# Designing a minibinder against an Oceanospirillales high-potential iron-sulfur protein

The most distinctive residue at this site is a phenylalanine on a target helix, with a methionine and an asparagine close by and several loops alongside. The target is a high-potential iron-sulfur family protein from Oceanospirillales, and the binder has 82 residues. All structures and binding effects here are computed, and none has been measured in a lab.

Target sequence: MQSRRDFLKKTAIGASLIPLATVSLADDKVVSVDEPMAKNFGYILNAADAKGEEKYQAGQKCENCVLYVEGNKGCNLFQGRQVNPEGWCRAWALKPGTTL

Starting binder: AFNAKKMKKKLKKILKKLKRKKKKVAKKIDKLLKGDASTTTPDEIIDDLIELIIELAKDVAQDKDLQEYVKEIAKLMQEILA

Structure prediction before any mutation:
């Protein structure tokens, strides 16, 4: 426990009864636009900023992508890690049963 | 670090699962398997994996089993980039 001082400082959790597995450290669960996988697929937080992308069409976003995991904002491209529902990337494909 | 042997082993498993389901994707995987790691750059391999993922994602709505292949190829790509 004491060898993990940065855990206690960073999470600001005062109750030592909280299991470590339930404390979400954002960087492990959230996709960064700066990581190599995100850069390679042009992942951006706001789909409106994709206007310069050749394949982009208005209305495309992570929330209506076939790879999006409902309920936790996950994306299967990133092994279930969280993406912004309003975001976009080059792997976008329309979720079944939806329309733009 | 790039590990061509590990990459080819994983791609061979994916090819066996795809077989004749997706001929175009299978041809791209076969091309990657035939490539000589000493003459193929990591950037070229990454570009090929990106194209495979994009192609498969278009068809996931029609064949949900393809979702697992997208995840496996994306995980391989992540390991190469690490």
């Amino acid at each position: 426990m004491q060898s993990r001082r940065d855990f206690l400082k960073k999470t600001a959790i005062g109750a030592s009864l909280i299991p470590l597995a339930t404390v979400s450290l954002a960087d492990d669960k959230v996709v960064s636009v700066d990581e190599p996988m995100a850069k390679n697929f042009g992942y951006i937080l706001n789909a409106a900023d994709a206007k310069g992308e050749e394949k982009y069409q208005a209305g495309q976003k992570c929330e209506n992508c076939v790879l999006y995991v409902e309920g936790n904002k996950g994306c299967n491209l990133f092994q279930g890690r969280q993406v912004n529902p309003e975001g976009w990337c080059r792997a976008w494909a329309l979720k079944p049963g939806t329309t733009l | 670090a790039f590990n061509a042997k590990k990459m080819k082993k994983k791609l061979k498993k994916i090819l066996k699962k795809l077989k004749r389901k997706k001929k175009k994707v299978a041809k791209k995987i076969d091309k990657l398997l035939k490539g000589d790691a000493s003459t193929t750059t990591p950037d070229e391999i990454i570009d090929d994996l990106i194209e495979l993922i994009i192609e498969l994602a278009k068809d996931v709505a029609q064949d949900k089993d393809l979702q697992e292949y997208v995840k496996e190829i994306a995980k391989l790509m992540q390991e190469i980039l690490a």

Residues belong to the binder unless labelled as the target's. Initially, helix 3 sets I50 and I53 against that phenylalanine, target F41, while I54, V60 and A61 meet the loops. Helix 4 runs from Q67, beside target N76, to L81, against target P36 and M37. Each candidate is built from the current lead, beginning with this design, and compared with it.

## I46E, V70I, K75L and M77V

This combination is a large predicted loss for binding. E46 forms a salt bridge with target R90, but M77 spanned target M37, N40 and F41, and the shorter valine reaches only F41. I70 leaves target L67, while L75 trades target Q79 for M37. The pose shifts, and the new charge pair apparently cannot pay for the disturbed packing.

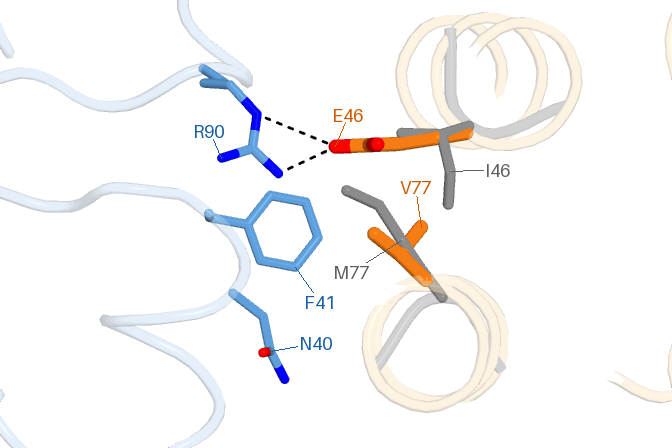
M77V and I46E near target N40, F41 and R90, with the old binder laid onto the new pose; old side chains are gray, new ones orange and target residues blue. Here and below, any dashes link polar atoms that lie close in one sampled model; the description keeps to bonds found in a majority of the models.

## I50Q, V70F and A74F

Predicted binding deteriorates sharply versus the current lead. Q50 adds hydrogen bonds to target N40, F70 moves from target L67 to L77, and F74 spreads across target M37, L77, F78 and Q79. However, Q67 and K71 stop resting against target N76. The bulky rings may be propping helix 4 away from that loop.

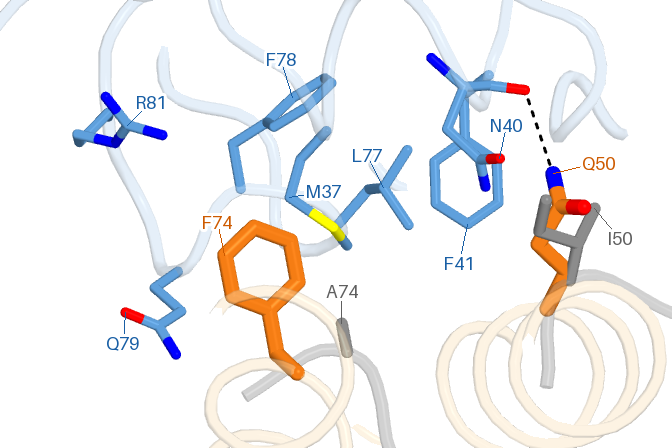
A74F and I50Q with target M37, N40, F41, L77, F78 and Q79.

## V60I, A74R and L81F

This variant is predicted to bind far less avidly than the current lead. It cannot be placed reliably, so its contacts are unknown. All three substitutions enlarge side chains that already touch the target, and R74 puts a charge where alanine met target L77. Crowding is a plausible cause.

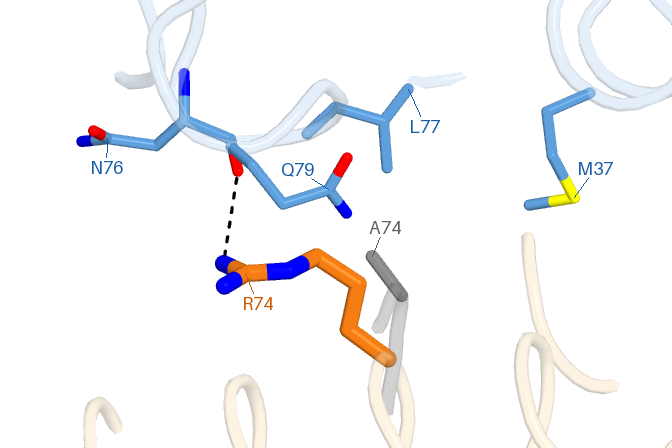
A74R with target M37, N76, L77 and Q79.

## I50T, Q67L, I73L and K75Q

With these installed, the design is expected to bind about equally well, and the lead stays. T50 keeps target F41 and hydrogen-bonds to N40. L67 and Q75 keep their partners, target N76 and Q79, and position 73 remains off the interface. I53, M77 and Q78 lose some packing, so gains and losses may cancel.

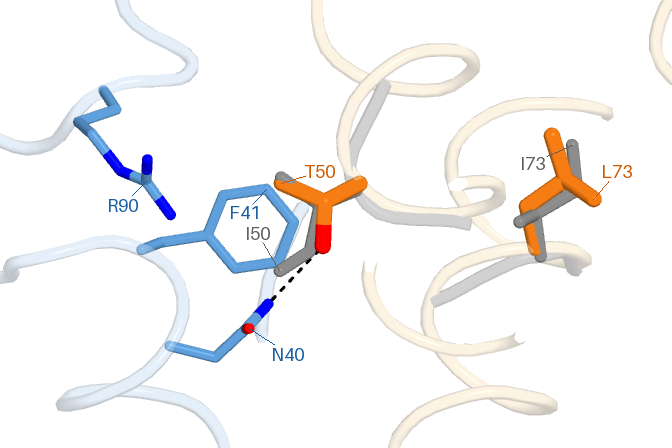
I50T and I73L with target N40, F41 and R90.

## L18V and Q78D

The pair boosts predicted affinity and becomes the current lead. Position 18, in helix 1, has no lasting target contact, and D78 only grazes target M37, which glutamine lay against. The contacts don't explain the gain, and either substitution could be responsible.

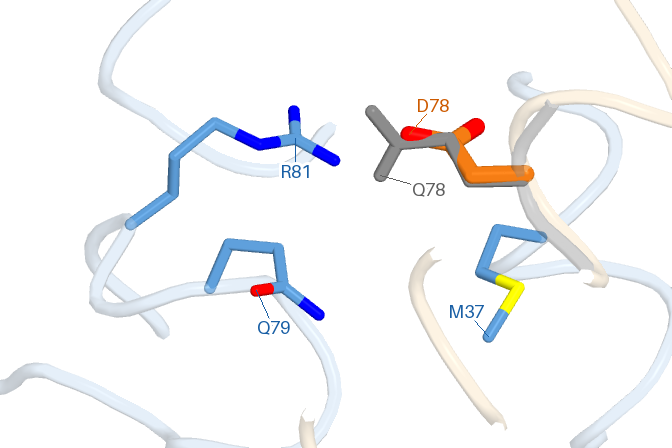
Q78D with target M37, Q79 and R81.

## A74T, K75Q, M77R and L81S

The computed consequence for complex formation is a large loss. The binder adopts a different pose, with T74 on target F41 and A91 instead of L77, and Q75 and S81 out of contact. R77 hydrogen-bonds to the backbone of target A91 and W92, but sits near the like charge of target K55. Stripping helix 4 of its hydrophobic M77 and L81 probably unseats it from target M37.

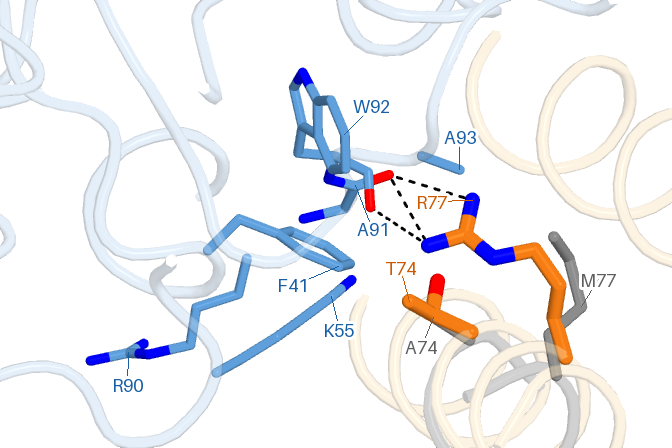
M77R and A74T near target F41, K55, A91 and W92, with the old binder laid onto the new pose.

## I53L, A57E, V70T and K75L

These substitutions are a predicted loss for binding. L53 gives up target F41 and L77, suggesting that shape matters as well as hydrophobicity. E57 reaches target L67, T70 moves from there to target V66, and L75 only brushes target N76. In the shifted pose, E51 gains a salt bridge to target R90, but V60 and A61 lose their loop contacts.

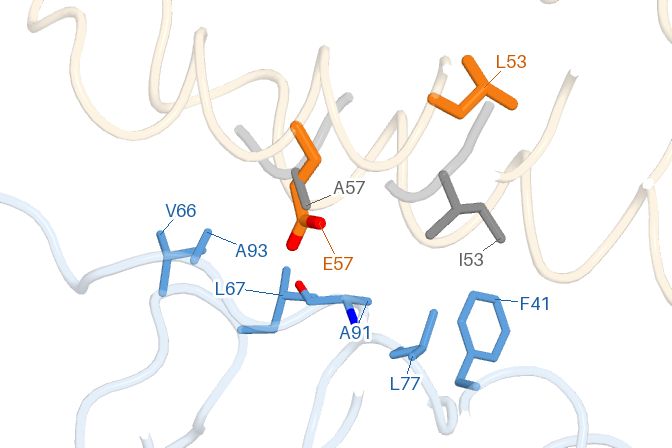
A57E and I53L with target F41, V66, L67, L77, A91 and A93.

## I46L, A57Y, K58W and V70F

Modelled binding falls far below that of the current lead, and no dependable complex emerges. A57 lay just within reach of target V66, L67, A91 and A93, with K58 skimming A93. Aromatic rings there and at position 70 may simply not fit against the loops.

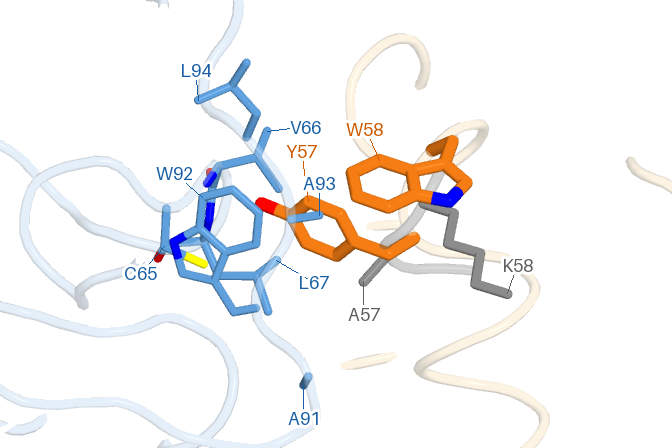
A57Y and K58W near target V66, L67, A91 and A93, with the variant laid onto the earlier pose.

## D43E, K75Q and M77L

This variant is predicted to bind more avidly and takes over as the current lead. L77 keeps target M37 and F41 while letting go of the polar N40. Position 43 stays off the interface, and position 75 still only brushes target Q79. Leucine is less flexible than methionine and may fit the hydrophobic pair more cleanly, though its effect isn't isolated.

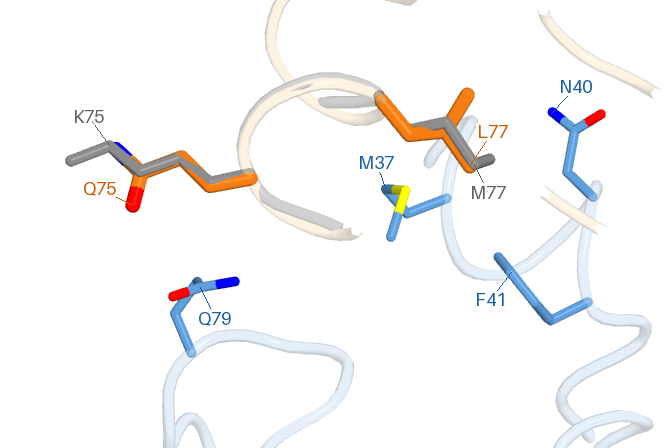
M77L and K75Q with target M37, N40, F41 and Q79.

## I50V, I54M and A61S

With these in place, the model predicts an equivalent binder, so none is kept. V50 holds target F41 but loses N40, M54 adds target A91 to its R90 contact, and S61 still meets target P96. These modest changes in helix 3 seem tolerable together.

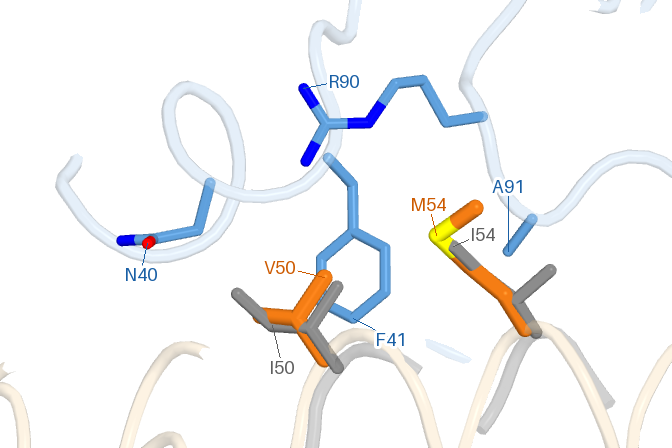
I54M and I50V with target N40, F41, R90 and A91.

## K21I, K64P, D65E and K71G

This set compromises predicted affinity. Only position 71 touches the target: glycine keeps the backbone hydrogen bond to target Q79 but has no side chain to lay against N76. Glycine and proline can also destabilize helices, so a looser helix 4 may outweigh the new contacts from A57, Q67 and Q75.

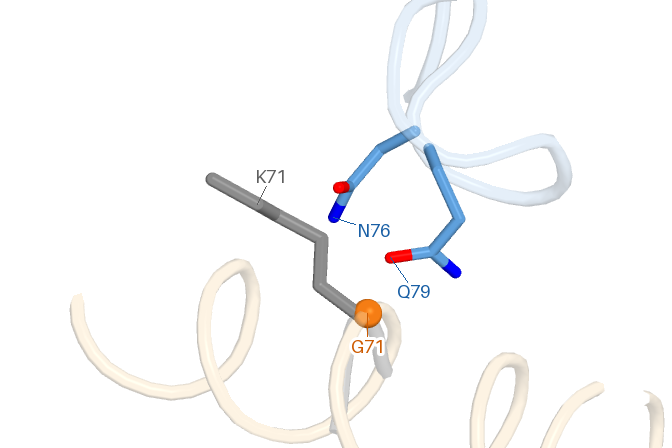
K71G with target N76 and Q79.

## I54F, Q75R and L77K

The modelled result is a large loss, with no trustworthy pose to inspect. K77 brings a charge to where leucine met target M37 and F41, F54 adds bulk beside target R90, and R75 adds another positive charge near target Q79. The lysine is a reasonable suspect, since arginine there also accompanied a steep predicted drop.

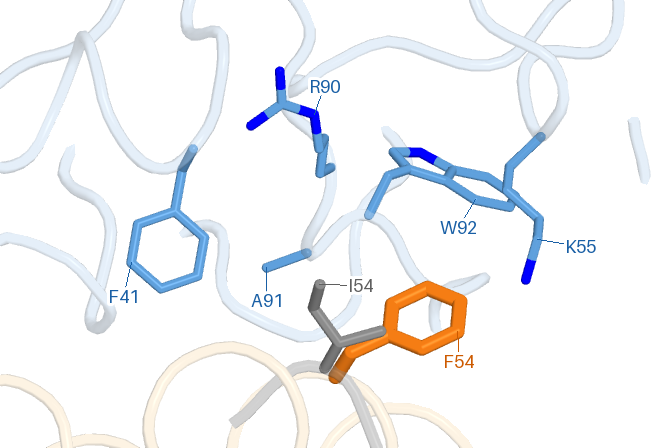
I54F near target F41, K55, R90 and A91, with the variant laid onto the earlier pose.

## F2Y, V25I, T41S and Q67L

These substitutions are a predicted gain for binding, and the candidate becomes the current lead. Only position 67 touches the target, where leucine keeps target N76 but gives up a hydrogen bond to the backbone of target V66. Q67L also appeared in a neutral candidate, so the three remote changes may contribute, perhaps through the binder's fold.

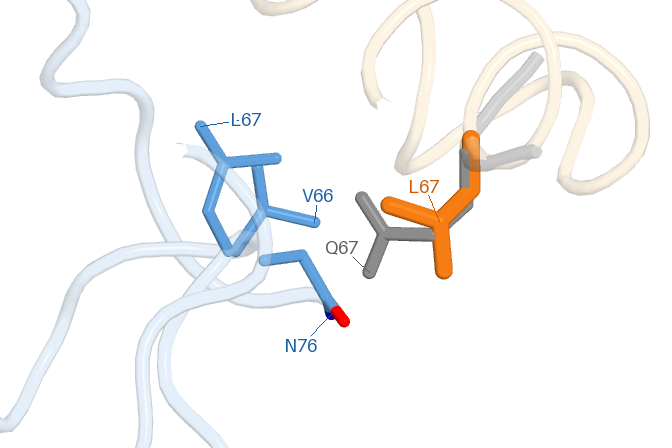
Q67L with target V66, L67 and N76.

## V60E and L81A

Computed binding deteriorates steeply against the current lead. E60 leaves target V66, and A81 no longer reaches target P36 or M37. Both ends of the interface lose a hydrophobic contact, and new ones from Q62, L67 and V70 apparently don't compensate.

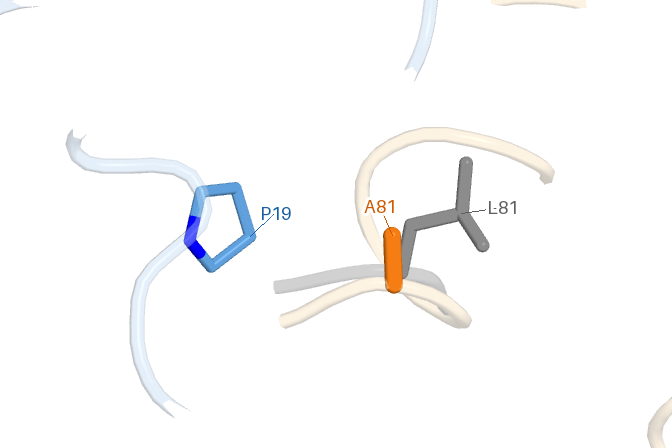
L81A with target P19, the old binder laid onto the new pose.

## I50A, V60L, K71R and L77Q

This variant is expected to bind much less avidly. R71 adds a hydrogen bond to target N76 and L60 keeps target V66, but A50 loses target N40 and V70 loses target L67. Q77 still touches target M37 and F41, though with a polar amide. Together with the small A50, that probably gives target F41 poorer hydrophobic cover.

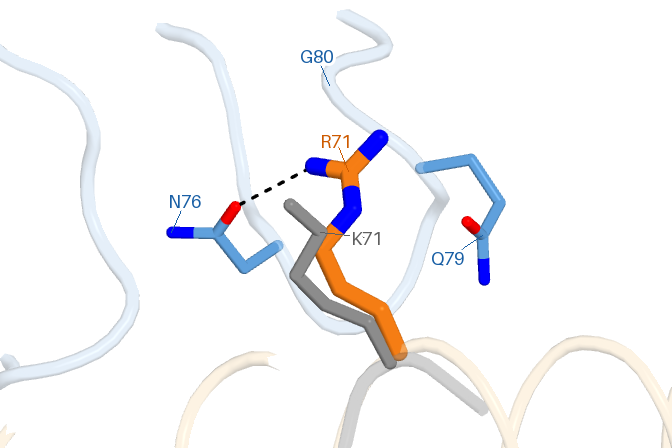
K71R with target N76, Q79 and G80.

## E51D, Q75E, D78L and L81D

With these installed, the prediction is an inferior binder. In the current lead, E51 forms a salt bridge with target R90, which D51 loses. D81 trades target P36 and M37 for a hydrogen bond to N40, and K71 loses its backbone bond to target Q79. L78 does meet target M37 and Q79, while E75 only skims Q79, seemingly too little to offset those losses.

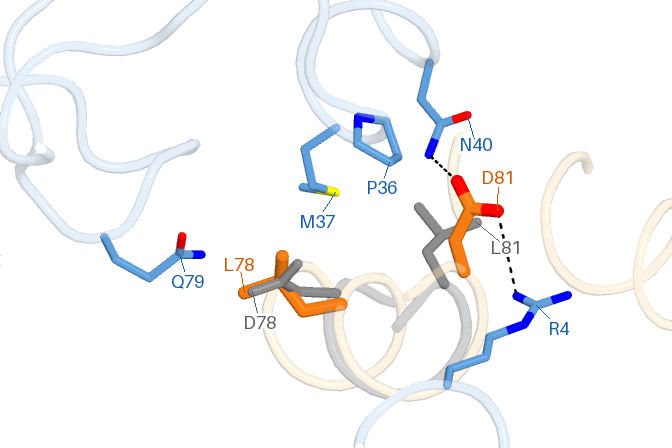
L81D and D78L near target P36, M37, N40 and Q79, with the old binder laid onto the new pose.

## D48A, E51D and L76V

This trio lowers predicted affinity. Positions 48 and 76 make no steady target contact, so the visible change is again the missing salt bridge to target R90. Aspartate is one methylene shorter than glutamate and probably cannot reach, although the other substitutions could affect the fold.

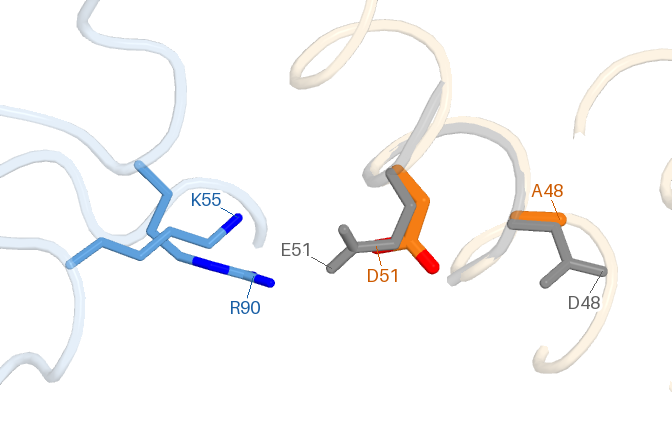
E51D and D48A with target K55 and R90.

## I54L, L67M, K71E and L77F

For complex formation, the model gives a large loss. L54 keeps target A91 but drops R90, M67 adds target L67, and E71 retains the lysine's contacts. F77 touches target M37, N40 and F41, yet D78 comes off target M37 and V70 off target L67. The ring may be too large to let helix 4 settle.

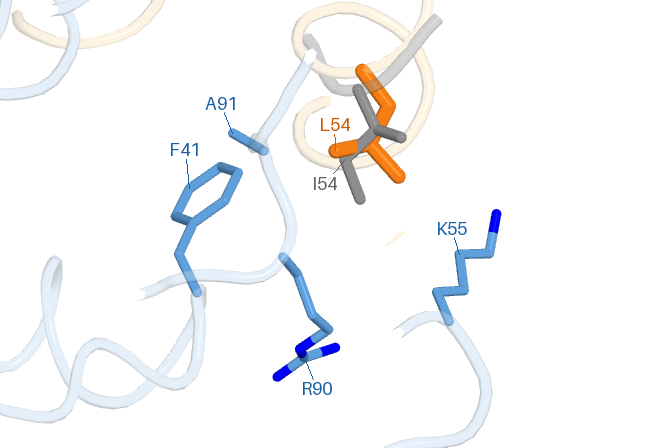
I54L with target F41, K55, R90 and A91.

## K21I and I50T

This pair is a large predicted loss for binding. T50 again keeps target F41 and hydrogen-bonds to N40, while position 21 lies off the interface in helix 1. I50T was part of a neutral candidate earlier and K21I part of a losing one. The remote substitution or the changed background may therefore matter, and the contacts don't settle it.

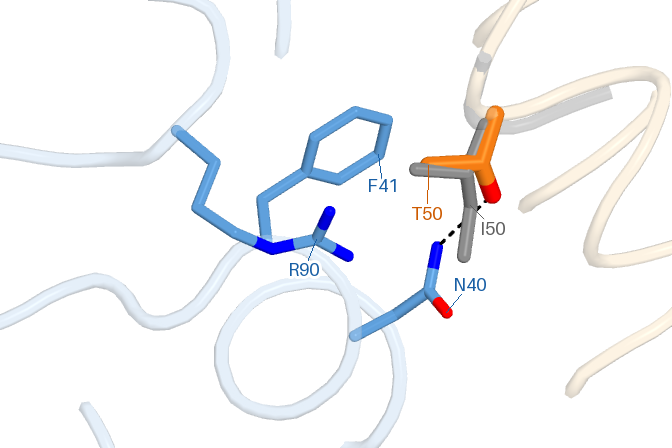
I50T with target N40, F41 and R90.

## What the target wants from a binder

The best design carries F2Y, L18V, V25I, T41S, D43E, Q67L, K75Q, M77L and Q78D. Its interface is confidently modelled, and its predicted binding is far better than the starting design's.

Final binder: AYNAKKMKKKLKKILKKVKRKKKKIAKKIDKLLKGDASTTSPEEIIDDLIELIIELAKDVAQDKDLLEYVKEIAQLLDEILA

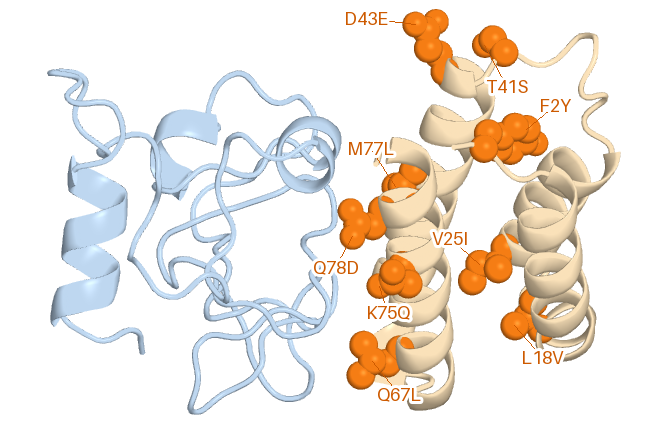
The final complex, with the target pale blue, the binder pale orange and side chains that differ from the start as orange spheres.

Every substitution came with others, so these preferences are inferences. The predictions favor medium-sized aliphatic side chains around target P36, M37 and F41, supplied by I50, I53, L77 and L81. Position 50 can accept valine in some company, whereas every candidate with a polar, charged, smaller or aromatic residue at 77 fares much worse.

Against the loops, they favor compact residues: A57, V60 on target V66, A61 on target P96, V70 on target L67 and A74 on target L77. L67 and K71 cover target N76, and K71's backbone bonds to target Q79. Target R90 appears best served by I54 alongside a glutamate at 51, long enough for a salt bridge.

The changes to avoid, on these predictions, are aromatic bulk against the loops, charges on the hydrophobic patch, and trading L81's hydrophobic contact for a polar one. Extra hydrogen bonds and salt bridges do not rescue candidates whose existing packing is disrupted.